Side chains at a nanobody interface with a universal stress protein

A phenylalanine in a glycine-rich loop is the most distinctive residue of this site on the target, a universal stress protein from a Rubrobacteraceae bacterium. Every structure and outcome here comes from computation, not from an assay.

The target sequence is: MSDFPAKILVATDGSEDAMLAARTAISLVHDTGAELHIVHVGPKHVYPPPTAGPTPPTGTDQELRQEAQGVLDWQVNEIKKAGGEITKAHLRMGRPSEEILHLSEEITAGLIVVGNQGLGRGFSRMRRFLMGSVSEKVSRYARCSVMVVRRDLYERPPT

The binder, a 115-residue nanobody, starts as: EVQLVESGGGLVQTGDSLRLSCAASGSIGLILISAWFRQAPGKQRELVARVEVYGGTDYADFAKVRFTISRDTAKQTVYLQMSSLRPEDTAVYYCAVRVPLGSYWGQGTQVTVSS

Predicted starting complex, target first:
């Protein structure tokens, strides 16, 4: 009890694995009384070169933030429906692994909980994925413990 | 109960363009991925294109140049613009939507490209 981290940070992108991570964190909080923090990281536009490189971003910064808030709000609602009490929900804009790591240090999280893979798993041309890039980078560079939550393969069409 | 409804299929000639649409019959909630698949007779169903919640796209090699996936988030609608159609594009085209806890699939729309 007293050895368990006081603050748990769950990262979500709305994926199935992120939802499983959230459910695991709810159980841990219920058993330990830890604070439950949730983060969603939405994408941030960078200024394109004047005449070279990719086309301009298709959405405004405001539109991207609004979409990101929607993902976070959805996840917050699902946690509440599952009986979780959220201490704080955080919206960040930027690179997911970087923002998750920065936030974990800002709040002094003792545990980060992430899904194994993000959105890239759904409807993929690849049948199998190993650990996603966000979960891999968070696990490698976090200054606290990281839990990577996995799911069954039954959600994929057989080949 | 939510249904995905495809439209825009039909019979066209080689070189023609065609726009497929897929709309939800009710509120799906949070859509994470929208996708188009196709299945020609006697072949496996294959991904044509997908678009993620923030607009990231992925295309099959045969589709990269000639097809464009897009979506209208407010209308819960996904589109597939097909250009320079060829007889080998003849297939049933299926719309699919991934939500956090599962997927929805349309019934498919036939696209037939004649010589």
């Amino acid at each position: 009890m007293s050895d368990f981290p006081a603050k748990i940070l769950v990262a979500t992108d709305g994926s199935e694995d992120a939802m499983l991570a959230a459910r695991t964190a709810i159980s841990l909080v219920h058993d330990t009384g830890a604070e439950l923090h949730i983060v969603h990281v939405g994408p941030k536009h960078v200024y394109p070169p004047p005449t070279a490189g990719p086309t301009p971003p298709t959405g405004t910064d405001q539109e991207l933030r609004q979409e990101a808030q929607g993902v976070l709000d959805w996840q917050v609602n699902e946690i509440k429906k599952a009986g979780g009490e959220i201490t704080k929900a955080h919206l960040r804009m930027g690179r997911p692994s970087e923002e998750i790591l920065h936030l974990s240090e800002e709040i002094t999280a003792g545990l980060i909980v992430v899904g194994n893979q993000g959105l890239g798993r759904g409807f993929s041309r690849m049948r199998r994925f190993l650990m996603g890039s966000v979960s891999e980078k968070v696990s490698r560079y976090a200054r606290c413990s990281v839990m990577v939550v996995r799911r069954d393969l039954y959600e994929r069409p057989p080949t | 109960e939510v249904q995905l409804v495809e439209s825009g299929g039909g019979l066209v000639q080689t070189g023609d363009s065609l726009r497929l649409s897929c709309a939800a019959s009710g509120s799906i909630g949070l859509i994470l991925i929208s996708a188009w698949f196709r299945q020609a007779p006697g072949k496996q169903r294959e991904l044509v294109a997908r678009v993620e919640v923030y607009g990231g796209t992925d295309y099959a090699d045969f589709a990269k140049v000639r097809f464009t996936i897009s979506r209208d988030t407010a209308k819960q609608t996904v589109y597939l613009q097909m250009s320079s159609l060829r007889p080998e594009d003849t297939a049933v085209y299926y719309c699919a939507v991934r939500v956090p806890l599962g997927s929805y699939w349309g019934q498919g729309t036939q696209v037939t490209v004649s010589s």

Numbering runs sequentially along each chain, not by an antibody scheme. Each candidate carries edits to the parent, the best binder so far.

Does R50->V in CDR2 leave binding unchanged? No, predicted binding goes down. A long, positive side chain becomes short and nonpolar, but neither the starting design nor this candidate is placed reliably on the target, so contacts cannot explain the loss.

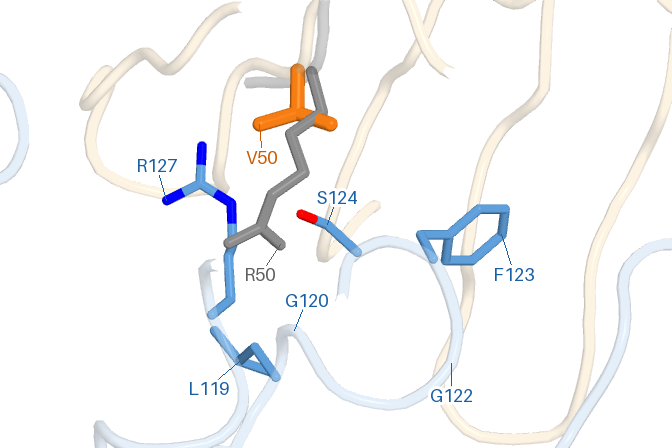
R50->V near target L119, G120, G122 and F123, with the old side chain gray, the new one orange and target residues blue. Dashes in these pictures mark polar contacts in a single prediction; the text follows the consensus of the predictions, so the two can differ.

Relative to the parent, would L30->H in CDR1 with D58->Y in CDR2 be expected to raise or lower binding? Lower it, most likely. One edit adds polarity and the other removes a charge. With the docking still uncertain, neither can be singled out.

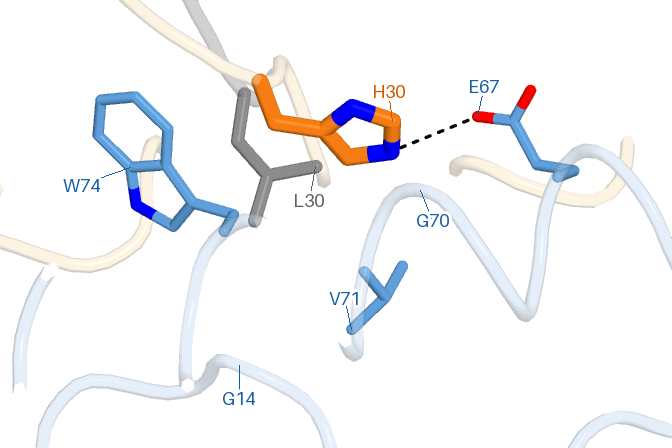
L30->H near target G70, V71 and W74.

If L32->F in CDR1 and R50->W were made, would binding suffer? Yes, it is predicted to. Both edits bring in bulky aromatic rings, but again there is no dependable complex to interpret.

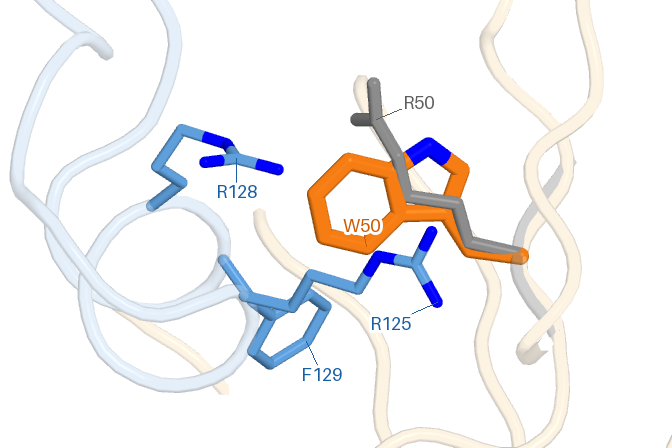
R50->W near target R125, R128 and F129, with the parent laid onto the candidate's pose.

Does G56->R in CDR2 leave binding unchanged? No, computed binding goes up, and this candidate becomes the parent. The binder now has a well-defined placement, although its new arginine makes no consistent target contact. Replacing a flexible glycine may help indirectly, by restricting the loop's shape.

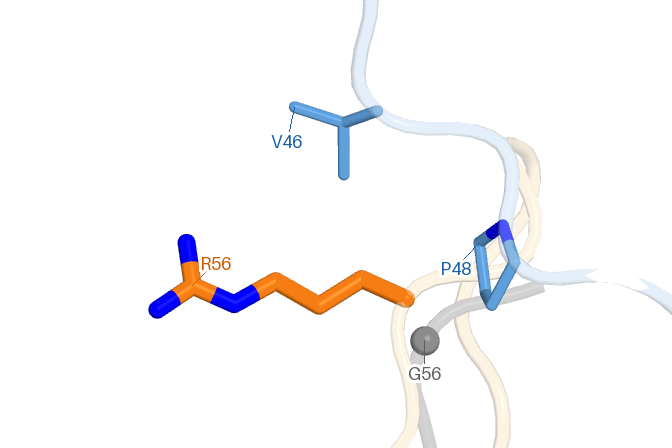
G56->R near target V46 and P48.

Would I33->L in CDR1, with E52->R and Y54->E in CDR2, be expected to raise or lower binding? Lower it, most likely, and by a lot. In the parent, binder I33 rests against target L119, G122 and F123, and binder E52 meets target L119. Binder Y54 hydrogen-bonds to target H40 and the A68 backbone while lying against G42, P43 and E67. The candidate has no reliable placement. Trading that ring for a negative charge beside target E67 is a plausible cause, though the other edits may contribute.

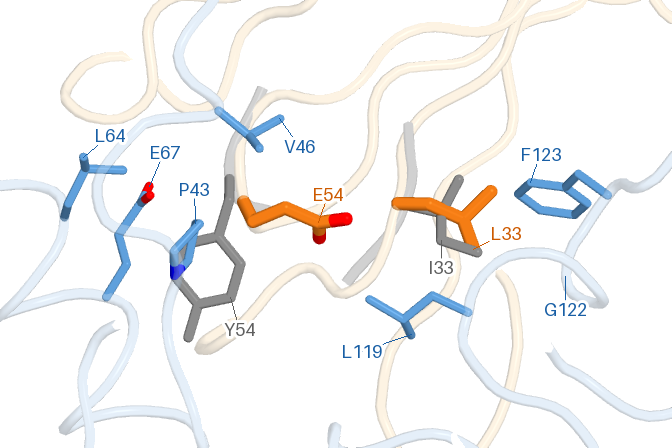
Y54->E and I33->L, laid onto the parent's pose, near target P43, E67, L119 and F123.

If R98->K were made in CDR3, would binding suffer? No, modelled binding improves, and the edit is kept. Both side chains form a salt bridge with target E16 and touch target G122 and F123. The contacts do not explain the gain; perhaps lysine's smaller charged tip fits more easily.

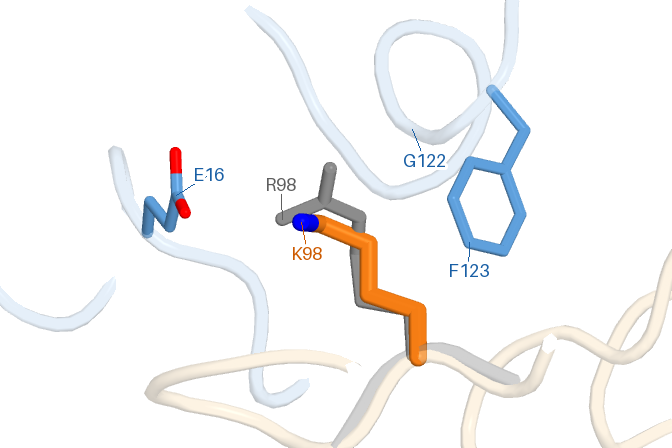
R98->K beside target E16, G122 and F123.

Does P100->G in CDR3 leave binding unchanged? Yes, the prediction is about the same, so the parent stays. Proline lies against target W74, whereas glycine only grazes it, which suggests that this particular contact contributes little.

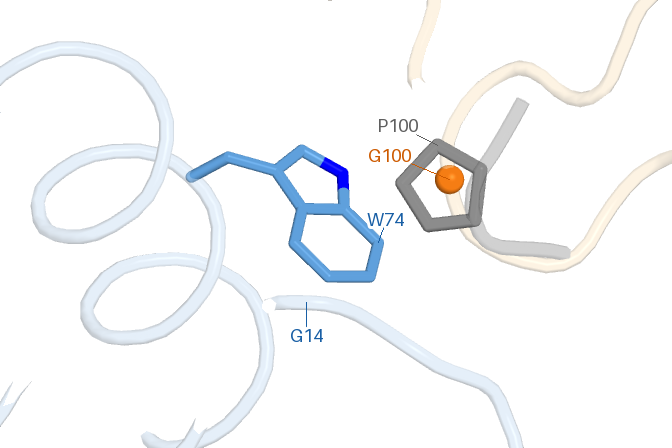
P100->G near target G14 and W74.

Relative to the parent, would A35->R, Y54->D and L101->V, one in each CDR, raise or lower binding? They are predicted to lower it sharply. In the parent, binder A35 meets target F123, binder L101 meets target W74, and binder Y54 hydrogen-bonds to target H40 and A68. The candidate no longer docks convincingly. Arginine may crowd the phenylalanine, aspartate may be repelled by target E67, and valine has less reach than leucine, but these effects cannot be separated.

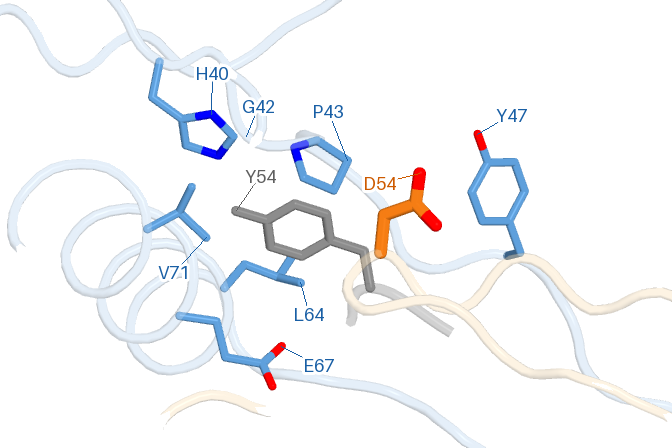
Y54->D, laid onto the parent's pose, among target H40, G42, P43 and E67.

If L30->I were made along with V97->M and P100->G in CDR3, would binding suffer? No, predicted binding improves, and all three edits carry forward. Binder I30 keeps leucine's contacts with target V71 and W74 and adds G70 on the same helix. Binder M97, like the valine before it, only brushes target F123, and binder G100 has little contact with target W74. Elsewhere, binder L32 gains contact with W74, while binder Y54 loses its hydrogen bond to the target A68 backbone. Since P100->G alone changes little, a closer nonpolar fit of CDR1 against the helix is a reasonable but unproven explanation.

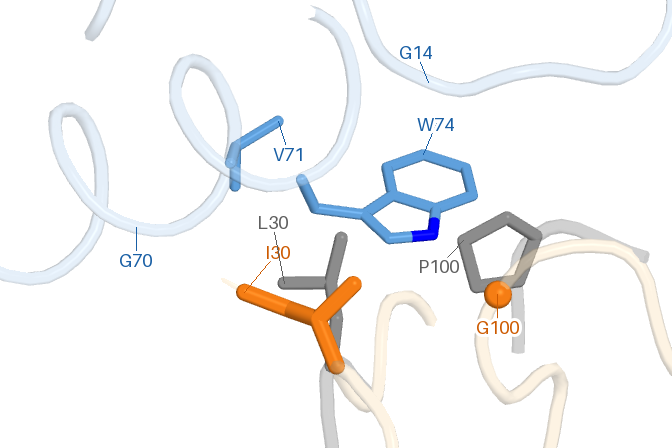
L30->I and P100->G near target G70, V71 and W74.

Do R50->K, K98->S and L101->F leave binding unchanged? No, computed binding falls steeply. In the parent, binder R50 hydrogen-bonds to the target backbone at L119 and G122, binder K98 pairs with target E16, and binder L101 sits against target M19 and W74. The candidate's placement is uncertain. Serine cannot keep the salt bridge, and phenylalanine may be too bulky for leucine's space, though no edit is tested alone.

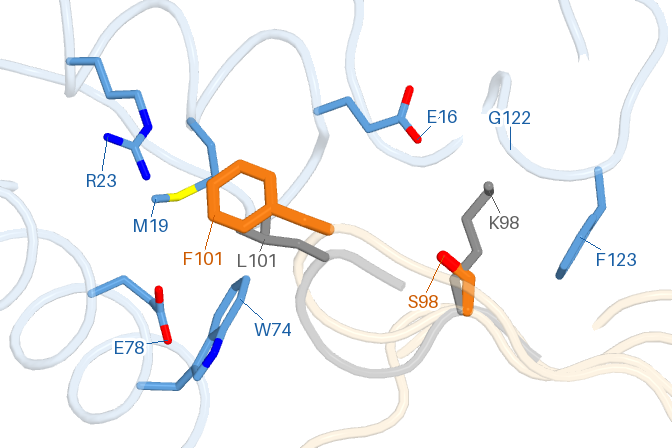
L101->F and K98->S, laid onto the parent's pose, near target E16, M19, W74 and F123.

Would M97->V, K98->D and S103->D, all in CDR3, be expected to raise or lower binding? Lower it greatly, most likely. Binder position 98 gives up its salt bridge with target E16 for one with target R127. Binder D103 gains contact with target F123, which position 97 still only skims. Binder L32 loses target W74, and binder L101 loses target M19. Reversing the charge beside E16 probably unsettles the interface more than the new pairing can offset, although the edits are not isolated.

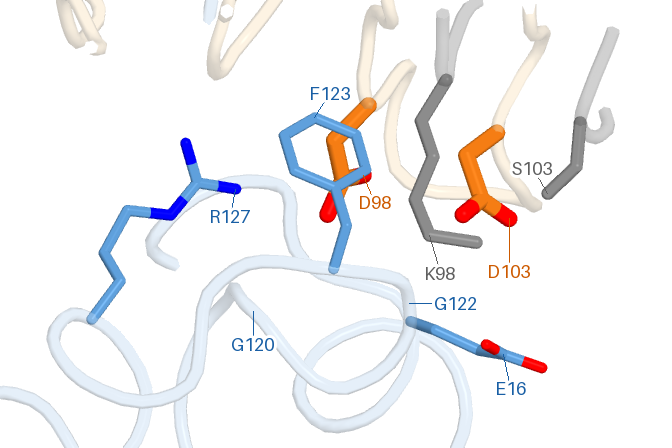
K98->D and S103->D near target E16, F123 and R127.

If I30->R and Y54->L were made, would binding suffer? Yes, severely, according to the prediction. The parent's I30 covers target G70, V71 and W74, and its Y54 hydrogen-bonds to target H40 amid broad packing. The candidate has no trustworthy pose. A charge on that nonpolar helix face could be costly, as could losing tyrosine's ring and hydroxyl.

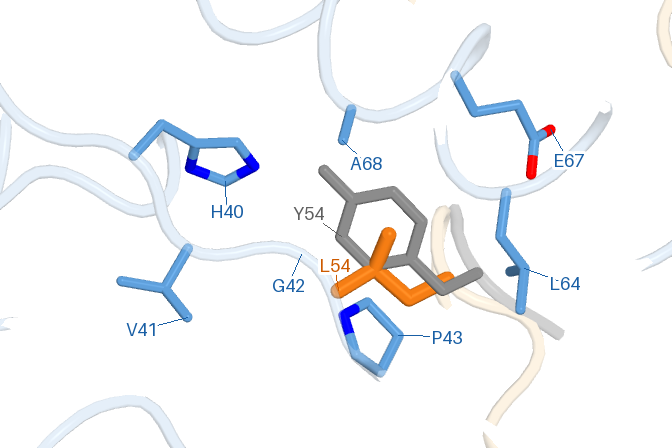
Y54->L, laid onto the parent's pose, among target H40, P43, L64, E67 and A68.

Does L32->P leave binding unchanged? No, modelled binding drops a long way. Leucine touches target G14, V71, W74 and L119, whereas proline holds no lasting contact. Other parts shift too: binder L101 moves from target W74 to E16, and binder Y54 loses target G42. New hydrogen bonds join binder Y54 to target T58 and binder T57 to target T55, apparently without compensating. This lone edit shows that position 32 matters, probably through both its packing and the backbone shape that proline would distort.

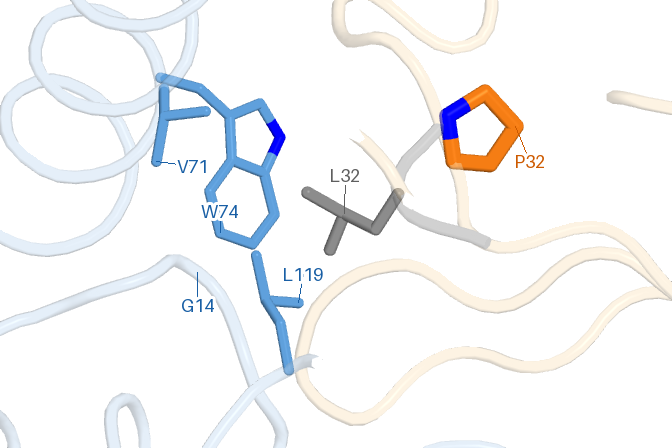
L32->P near target G14, V71, W74 and L119.

Relative to the parent, would E52->D with S103->D be expected to raise or lower binding? Raise it, most likely, and both edits are kept. The shorter binder D52 lets go of target L119, while binder D103 meets target F123, which serine does not steadily reach. Binder R50 moves a hydrogen bond from the target backbone at L119 to G120, binder R56 gains target V46, and binder K98 loses target G122. The benefit may come from fuller enclosure of F123 or from CDR2 resettling. It also makes S103->D an unlikely main cause of the earlier loss with K98->D.

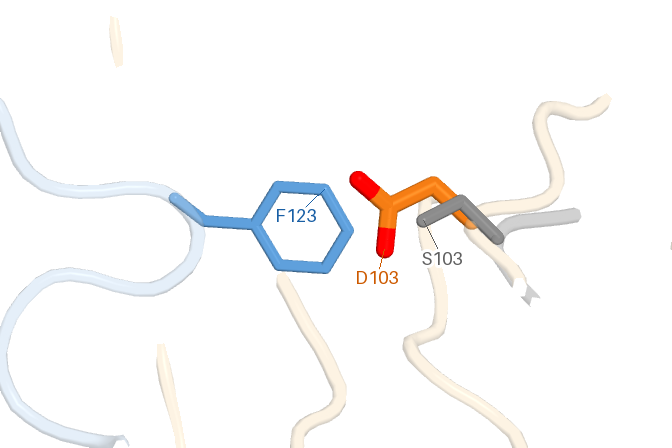
S103->D beside target F123.

If R50->K, V53->I and G55->R were made in CDR2, would binding suffer? No, it is predicted to hold roughly steady, and the parent is retained. Binder K50 keeps arginine's hydrogen bonds to the target backbone at G120 and G122. Binder I53 keeps target V71 and adds E67, while position 55 swaps a glancing contact with target V46 for one with E63. Lysine seems an adequate donor here, which points to K98->S or L101->F in the earlier candidate containing R50->K.

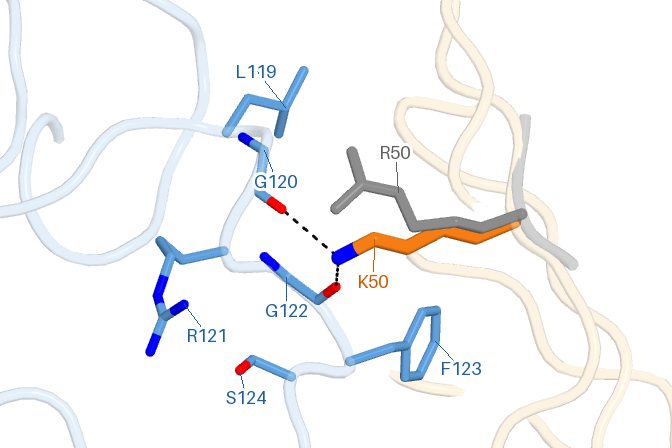
R50->K beside target G120, G122 and F123.

Do L32->V and the CDR3 edits A96->K and D103->Y leave binding unchanged? No, predicted binding goes far down. Binder V32 still reaches target W74 and L119 but misses G14. Binder positions 96 and 103 both lose target F123: lysine finds no stable partner, and tyrosine only grazes target E16. Binder I33 and R50 also lose, respectively, their packing and hydrogen bond with target G122. Larger side chains may disrupt the pocket for F123, though the shorter valine could share the blame.

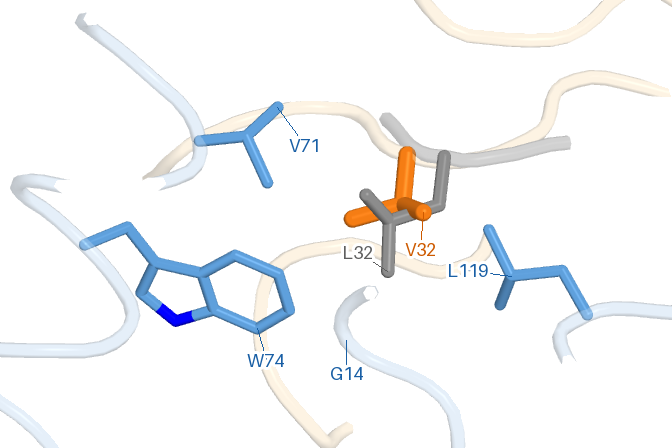
L32->V near target G14, V71, W74 and L119.

Would G29->S, T57->I and G102->T, one in each CDR, be expected to raise or lower binding? Raise it, most likely, and all three are kept. None of the old residues contacts the target consistently. Now binder I57 lies against target P49, binder S29 brushes target W74, and binder L101 adds target E16, while binder T102 has no regular partner. The nonpolar contact with proline may help, as may stiffer loops with fewer glycines, but the credit belongs to the group.

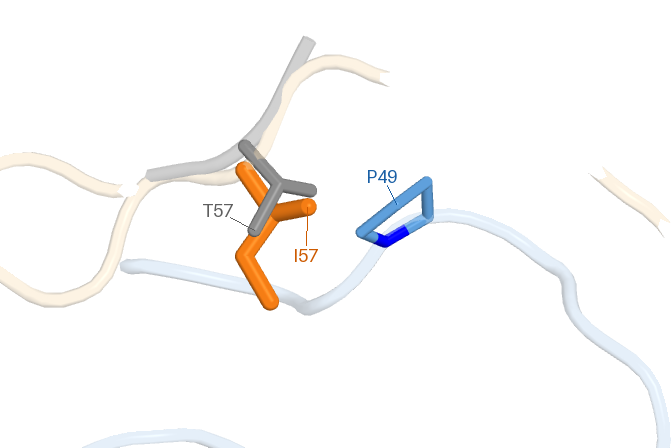
T57->I beside target P49.

This candidate is the best overall, with a confidently modelled interface and far better predicted binding than the start. It carries G29->S, L30->I, E52->D, G56->R, T57->I, V97->M, R98->K, P100->G, G102->T and S103->D.

Its sequence is: EVQLVESGGGLVQTGDSLRLSCAASGSISIILISAWFRQAPGKQRELVARVDVYGRIDYADFAKVRFTISRDTAKQTVYLQMSSLRPEDTAVYYCAMKVGLTDYWGQGTQVTVSS

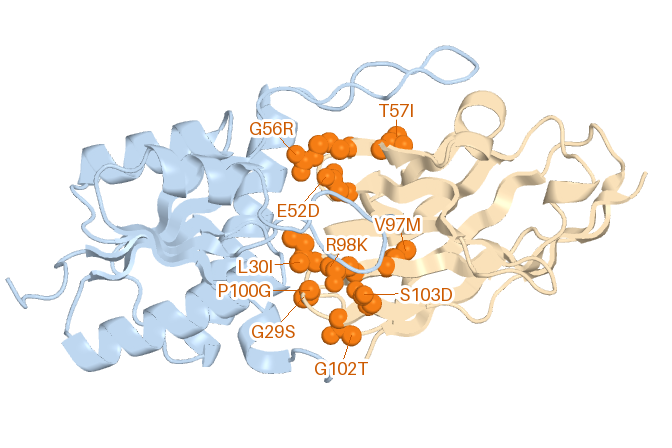
The final complex, with the target pale blue, the binder pale orange and side chains that differ from the start as orange spheres.

The predictions favor a binder that encloses target F123 with I33, A35, A96, K98, D103 and the framework aromatics F37 and W105. They favor aliphatic side chains at binder positions 30, 32, 53 and 101 over the target helix bearing V71 and W74. Polar anchors come from binder Y54, hydrogen-bonded to target H40, and from a positive charge at 98 facing target E16, with lysine preferred to arginine. Binder R56, I57 and Y59 extend the interface to target V46 and P49. Arginine or lysine appears acceptable at binder position 50, although it is not among the final contacts.

The clearest thing to avoid is proline at binder position 32, and valine at 50 is also disfavored in the starting design. On the weaker evidence of combined edits, the predictions argue against replacing binder Y54 or L101, removing the positive charge at 98, putting a charge at 30, or crowding target F123 with long side chains at binder positions 35 and 96.